# Side-chain replacements in a minibinder for a Pseudomonadota transmembrane protein

The target is a transmembrane protein from Pseudomonadota, possibly just one domain of it.

Target sequence: MDYQKILKFWFSEMDPALWFKKDEDFDTHLRQHFGAIWQAASKGELAHWRLNIEGRLAEILILDQFSRNLFRDLPTSFSCDGMALVLAQEAVSSGKAGLLSDTQRGFLYLPFMHSESALIHQQALKLYTELGNETQLDYELRHKAIIDRFGRYPHRNHILGRVSSAEEQAFLLQPGSAF

Starting binder sequence: QEVDYDLDLLLPEDRKAFEEVYAELQEAKKNKGELHDKFIGLEADLMMFMMYQHLKEKAEAERAQ

In silico complex, binder last:
């Protein structure tokens, strides 16, 4: 399986509502068709995809996005976030992110937004500013505010077996707080 | 702050699909115990914007033919 199949699936073949909508049949489809390539990606076996920016994006999508479908509501959903982040940092450093569409660049940057590191969100702020999309930048600023306040995403506490503070519990009760 | 979507920029079928998904997400937000999406709340709103941007790019590409 090559990286063009991943990009064609994610950006051309699938219903983009499934980027955020829960669907058990879709998750089953991903496990059946992409489970093996996810295993290869999670072990770092796809270095040959990094020869161009599209291959770098495809590897990052598998690690950042497919993980969340394959392992919904499990800690494994987040297990590849560190690798996806490092690969996204390397993709940015290549100087070739501008060859991607604006939507594709948004996906390339998601590993920065998914980070629970305040330092990484300083990098994310720069990237989303350079992207030039005010709406995506606003969402990064909102995510960064959560990390600046708590040092982590409170909505992950249950999945990760982390005890929420009183302040995090109050935050989790707010409408639209991602829970 | 809700995003003010310009749905006239989308292809007709995509506009209808987006409106249906938008309504589903707003209903899910009202029923906190029924939020089983991959991303809930803030992240779901971002990903819905990503869907809109994608459908807008698709419509622009179709117009360029």
């Amino acid at each position: 399986m090559d990286y063009q199949k991943i990009l064609k699936f994610w950006f051309s073949e699938m219903d983009p509502a499934l980027w955020f909508k829960k669907d058990e049949d879709f998750d089953t489809h991903l496990r059946q068709h992409f489970g093996a390539i996810w295993q290869a990606a999670s072990k770092g076996e796809l270095a040959h995809w990094r020869l161009n920016i599209e291959g770098r994006l495809a590897e990052i999508l598998i690690l950042d996005q497919f993980s969340r479908n394959l392992f919904r509501d499990l800690p494994t959903s987040f297990s590849c976030d560190g690798m996806a982040l490092v690969l996204a940092q390397e993709a940015v450093s290549s100087g070739k992110a501008g060859l991607l569409s604006d939507t594709q660049r948004g996906f390339l940057y998601l590993p920065f937004m998914h980070s629970e590191s305040a330092l990484i969100h300083q990098q994310a702020l720069k990237l989303y500013t350079e992207l030039g999309n005010e709406t995506q930048l606003d969402y990064e600023l909102r995510h960064k505010a959560i990390i600046d306040r708590f040092g982590r995403y409170p909505h992950r506490n249950h999945i990760l077996g982390r005890v929420s503070s009183a302040e995090e519990q109050a935050f989790l009760l707010q409408p639209g707080s991602a829970f | 702050q809700e995003v003010d979507y310009d749905l006239d920029l989308l292809l007709p079928e995509d506009r209808k699909a987006f409106e249906e998904v938008y309504a589903e997400l707003q209903e899910a937000k009202k029923n906190k115990g029924e939020l089983h999406d991959k991303f809930i709340g803030l992240e779901a709103d971002l990903m819905m914007f990503m869907m809109y941007q994608h459908l807008k790019e698709k419509a622009e590409a179709e117009r360029a033919q």

Every structure and outcome here is a computed prediction, and none is a laboratory measurement.

## The binder's second and third helices

The first replacement to consider is K32→I, and predicted binding worsens sharply. K32, in the binder's second helix, has no steady contact with the target, yet with isoleucine there the complex cannot be modelled reliably. The contacts do not explain this.

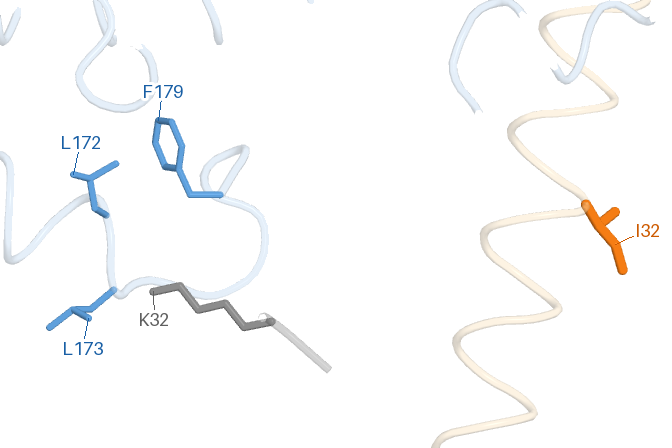
K32→I overlaid on the parent pose near target L172, L173 and F179, with the old side chain gray, the new one orange and target residues blue. Only one of the repeated predictions is pictured each time, with dashes for its possible hydrogen bonds; the text follows the consensus of the predictions, so the two can differ.

For the Q53→Y variant, the predicted verdict is a roughly equivalent binder. From the third helix, Q53 hydrogen-bonds to target T103, N133, Q136 and the backbone of D102. Tyrosine keeps only D102, lying against it and hydrogen-bonding to it. Binder M50 and E57 also loosen their hold on target T103, but binder H54 now touches that residue and binder E43 reaches target H114, which may compensate. The parent sequence stays.

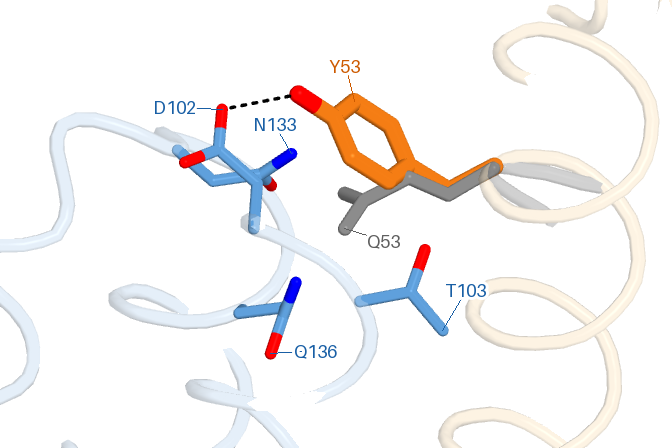
Q53→Y with target D102, T103, N133 and Q136.

Predicted affinity after M50→D is greatly reduced. M50, a turn earlier in that helix, nestles among target W19, T103, G106, F107 and Q136, and the aspartate variant finds no convincing position. A short, charged side chain probably fills this largely nonpolar pocket poorly and is costly to remove from water.

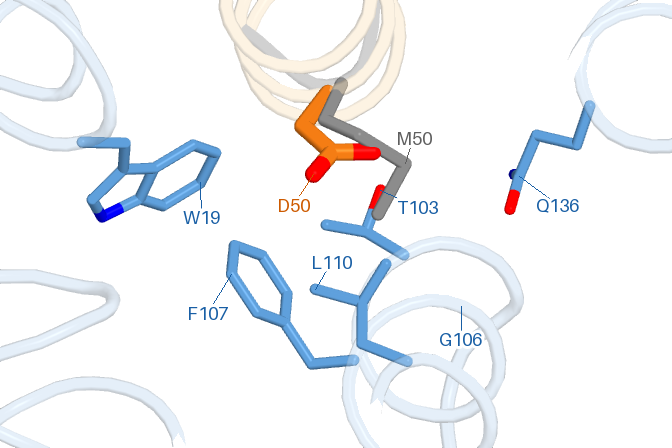
M50→D overlaid on the parent pose, among target W19, T103, G106, F107, L110 and Q136.

Following K32→Y, modelled affinity falls steeply relative to the parent sequence. An aromatic ring in the second helix does no better than isoleucine, and the binder's placement again becomes uncertain. The lysine may matter for its charge or for the binder's own fold, but that is conjecture.

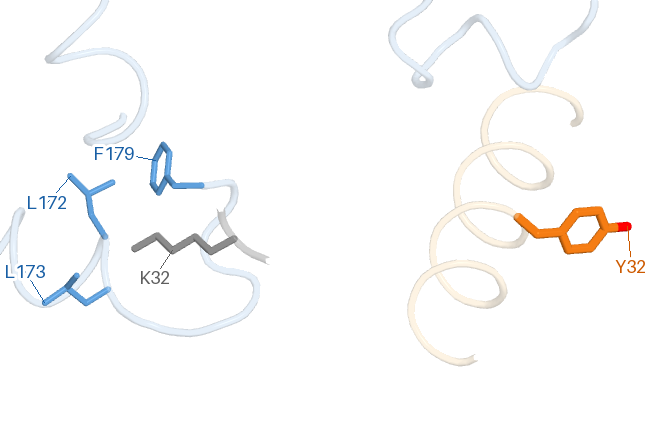
K32→Y overlaid on the parent pose, near target L172, L173 and F179.

Expected affinity after E57→R stands far below that of the parent sequence. E57, further along the third helix, lies close to the like charge of target D102, so a positive residue looks attractive. But the glutamate also hydrogen-bonds to the side chain and backbone of target T103, and arginine yields no dependable complex. Those bonds seem to outweigh the repulsion.

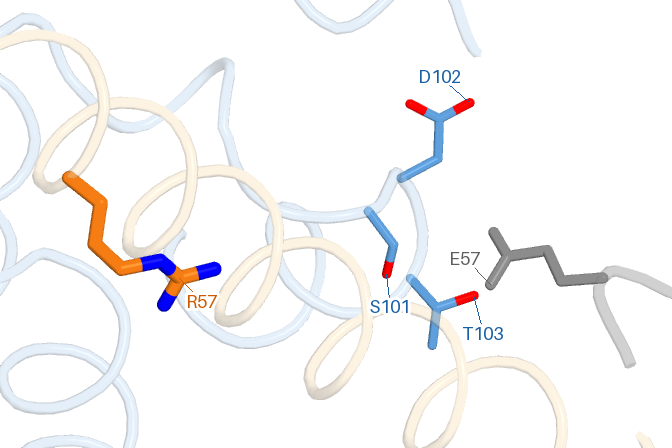
E57→R overlaid on the parent pose, beside target S101, D102 and T103.

## Along the third helix

With F49→L + H54→E, predicted binding worsens greatly. F49 rests on target N133, T135 and Q136, while H54 lies against target F11, P16 and W19 and hydrogen-bonds to the F11 backbone. The variant has no well-defined pose. Losing the phenyl ring or bringing an acid into nonpolar surroundings could each hurt, and the two cannot be separated here.

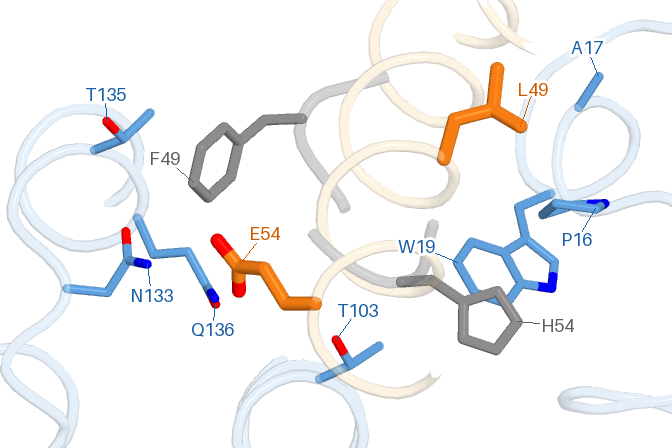
F49→L + H54→E overlaid on the parent pose, with target P16, A17, W19, T103, N133, T135 and Q136.

The A44→L variant is predicted to be a comparable binder. Near the start of the third helix, alanine only grazes target F20, whereas leucine settles against the ring. Binder K38 also gains a hydrogen bond to the target W19 backbone, and binder I40 meets target H155. There seems to be room for bulk without a clear reward, and the replacement is not kept.

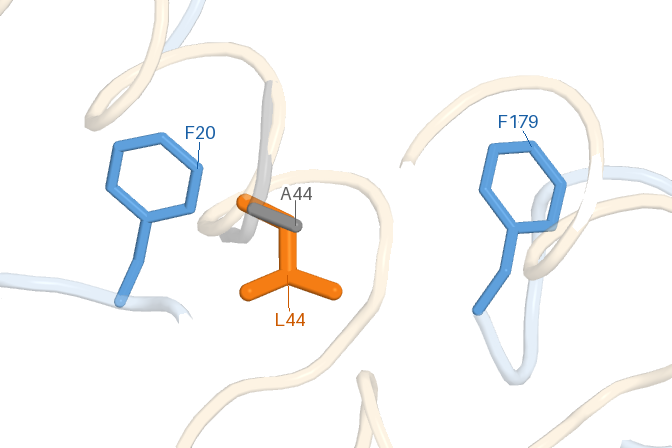
A44→L with target F20 and F179.

Computed affinity after E57→Y is much reduced. The glutamate's bonds to target T103 give way to a complex that cannot be placed with confidence. Since tyrosine and arginine both remove the repulsion with target D102 and fare equally badly, the carboxylate's ability to accept hydrogen bonds is probably what counts.

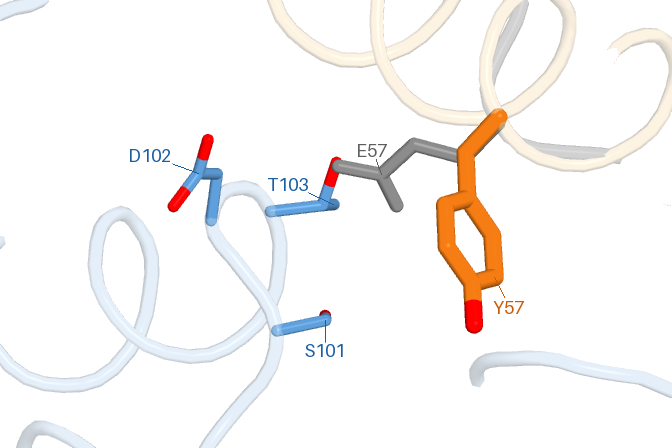
E57→Y overlaid on the parent pose, beside target S101, D102 and T103.

## The first two helices and the surface around target F20

Following K32→I + D45→V, predicted affinity drops heavily against the parent sequence. D45, early in the third helix, leans on target Y139, while K32 has no regular partner. No reliable pose emerges, but K32→I does that alone, so we learn little about valine at 45.

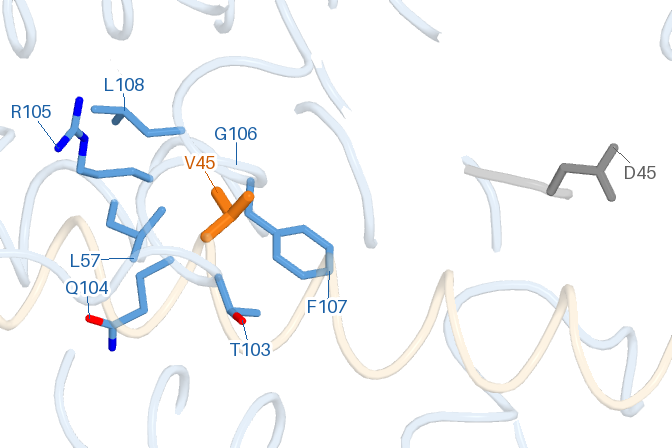
D45→V overlaid on the parent pose, with target L57 and the stretch from T103 to L108.

Modelled affinity after E24→D + K32→Q lies well below that of the parent sequence. E24, in the first helix, forms a salt bridge with target K21, and the variant leaves the binding arrangement unresolved. Aspartate may be too short for that bridge, but the loss of K32 could account for the result by itself, even with a polar substitute.

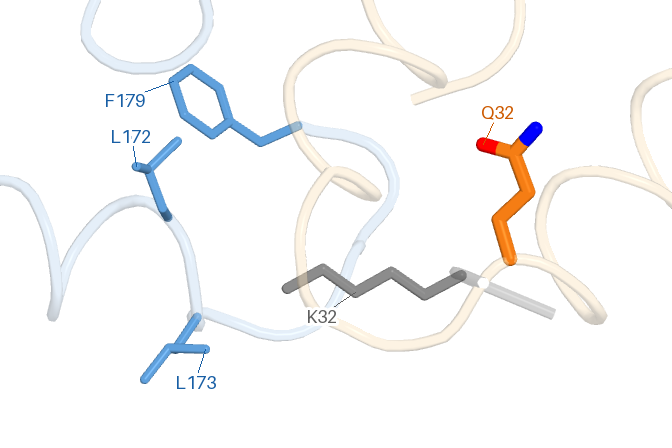
K32→Q near target L172, L173 and F179.

With F39→K, predicted binding holds about steady. F39, in the loop before the third helix, sits against target F20, whereas lysine merely brushes target A178 and F179. Binder M47 meanwhile picks up target W19. The ring appears dispensable, perhaps because other binder residues still cover F20, but the parent sequence is retained.

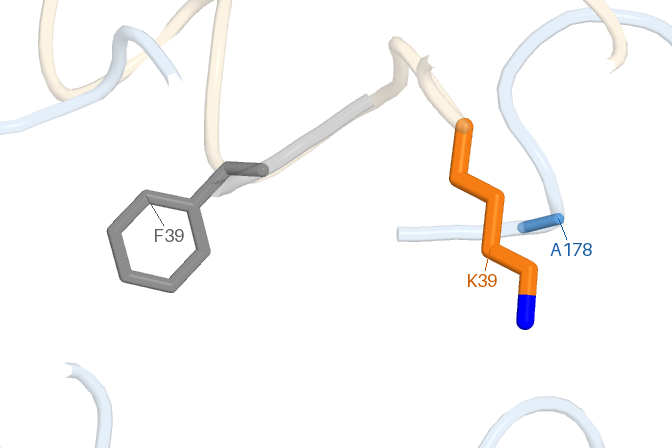
F39→K near target A178, with the old binder overlaid on the new pose.

For the M47→S variant, the prediction is a severely impaired binder. From the third helix, M47 reaches target F20, F107 and L110, and with serine no credible complex forms. A small hydroxyl side chain would likely leave this hydrophobic patch unfilled.

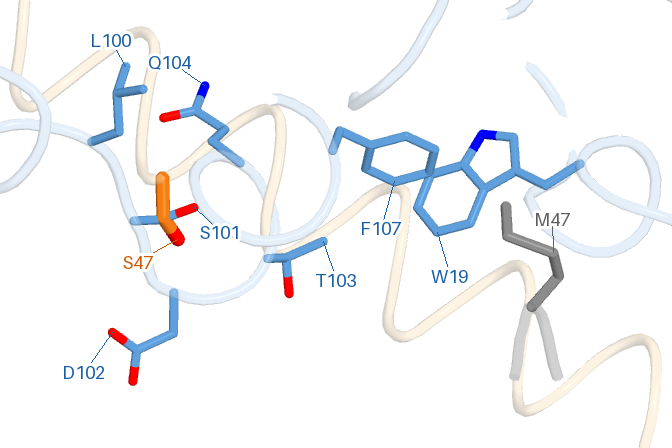
M47→S overlaid on the parent pose, with target W19, L100 through Q104, and F107.

Predicted affinity after E24→Y + K32→M is strongly reduced. This time the complex can be examined: Y24 lies against target K21 in place of the salt bridge, and M32, like the lysine, has no steady partner. Binder M47 gains target W19, while binder L46 loses target Q136. The missing charge pair may contribute, but every variant lacking K32 has fared badly, so it cannot be singled out.

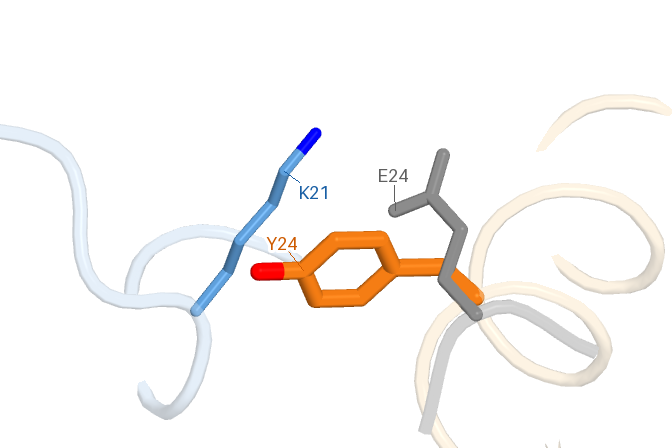
E24→Y beside target K21.

## The connecting loop and its neighbors

Following K38→A + D45→E, predicted affinity increases over the parent sequence. K38, at the end of the second helix, lies against target R68, and alanine gives up that contact. At 45, the longer glutamate still rests on target Y139, but now also hydrogen-bonds to it and forms a salt bridge with target R142. Separating two positive charges and extending the acid's reach could both help, and neither is tested alone. This variant becomes the parent sequence.

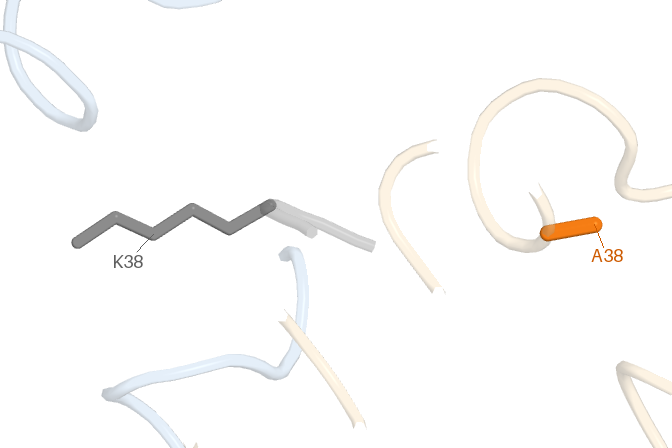
K38→A, with the old binder overlaid on the new pose and no target residue close enough to draw.

Expected affinity after M48→V stands about level with that of the new parent sequence. Both side chains touch target F20 from the third helix, but the binder shifts. Its E24 and L25 reach target F20 and its H36 meets target L173, while its L42, L46 and M47 lose target F179, Q136 and F107, respectively. The gains and losses apparently cancel, and M48 stays.

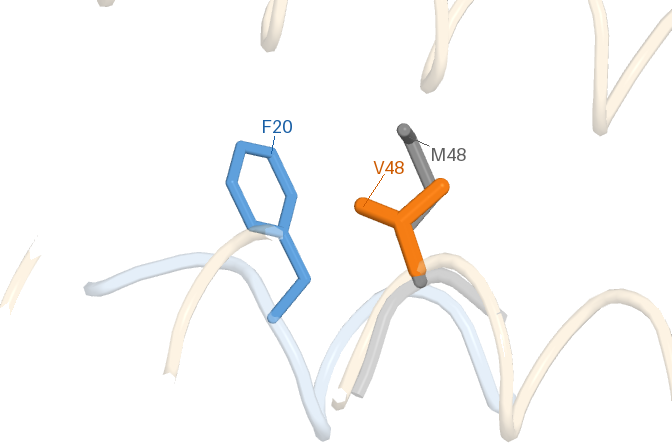
M48→V against target F20.

With L42→P, predicted binding improves. L42, in the loop just before the third helix, contacts target Y139, R142, H143 and F179, whereas proline rests only on A178 and F179. A narrower footprint does not explain the gain. Proline restricts the backbone and often suits the start of a helix, so it may steady this junction. The replacement is carried forward.

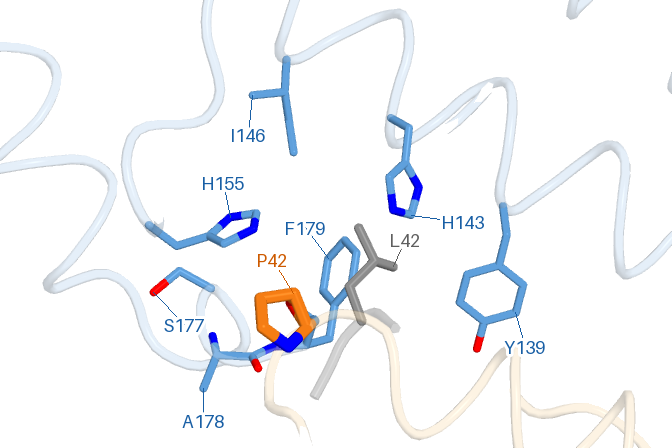
L42→P with target Y139, H143, I146, H155, S177, A178 and F179.

## What the target asks of a binder

The best design overall carries K38→A + D45→E + L42→P. It has a confidently modelled interface and is predicted to bind far better than the starting sequence.

Final binder sequence: QEVDYDLDLLLPEDRKAFEEVYAELQEAKKNKGELHDAFIGPEAELMMFMMYQHLKEKAEAERAQ

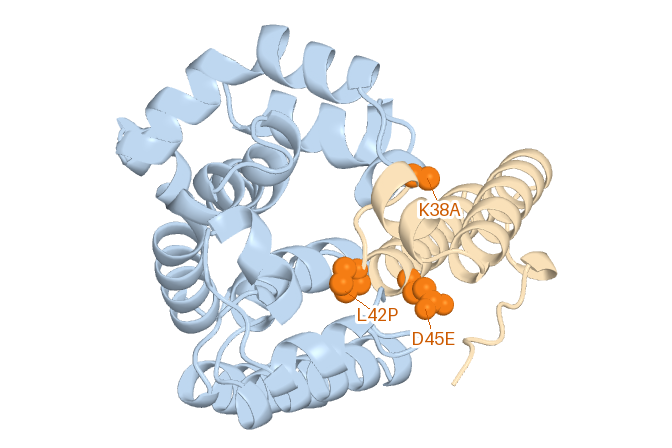
The whole final complex, with the target pale blue, the binder pale orange and side chains that differ from the start as orange spheres.

The predictions favor a helix that presents long hydrophobic side chains to the target surface around W19, F20, F107 and L110. Binder M47 and M50 are central, and neither accepts the small polar or charged substitute tried. L46, F49, M51 and H54 surround them, and the rings at 49 and 54 are best kept, though they were only changed together.

Among the polar positions, the models favor glutamate at binder 57, which in the final complex hydrogen-bonds to target S101 and T103. They also favor lysine at binder 32, which now hydrogen-bonds to target S177, a possible clue to its sensitivity. Binder E24 keeps its salt bridge with target K21, although its own contribution is untested.

Around the loop, the preferred combination is proline at binder 42 with alanine at 38 and glutamate at 45. In the final model, A38 and I40 form backbone hydrogen bonds with target K22 and F20, respectively. E45 only rests on target Y139, so its earlier salt bridge should not be assumed essential.

Binder positions 39, 44, 48 and 53 each tolerate the one alternative tried. What the predictions discourage is shrinking the central methionines to polar residues, trading E57 for a basic or aromatic side chain, and discarding K32 because it seems to touch nothing.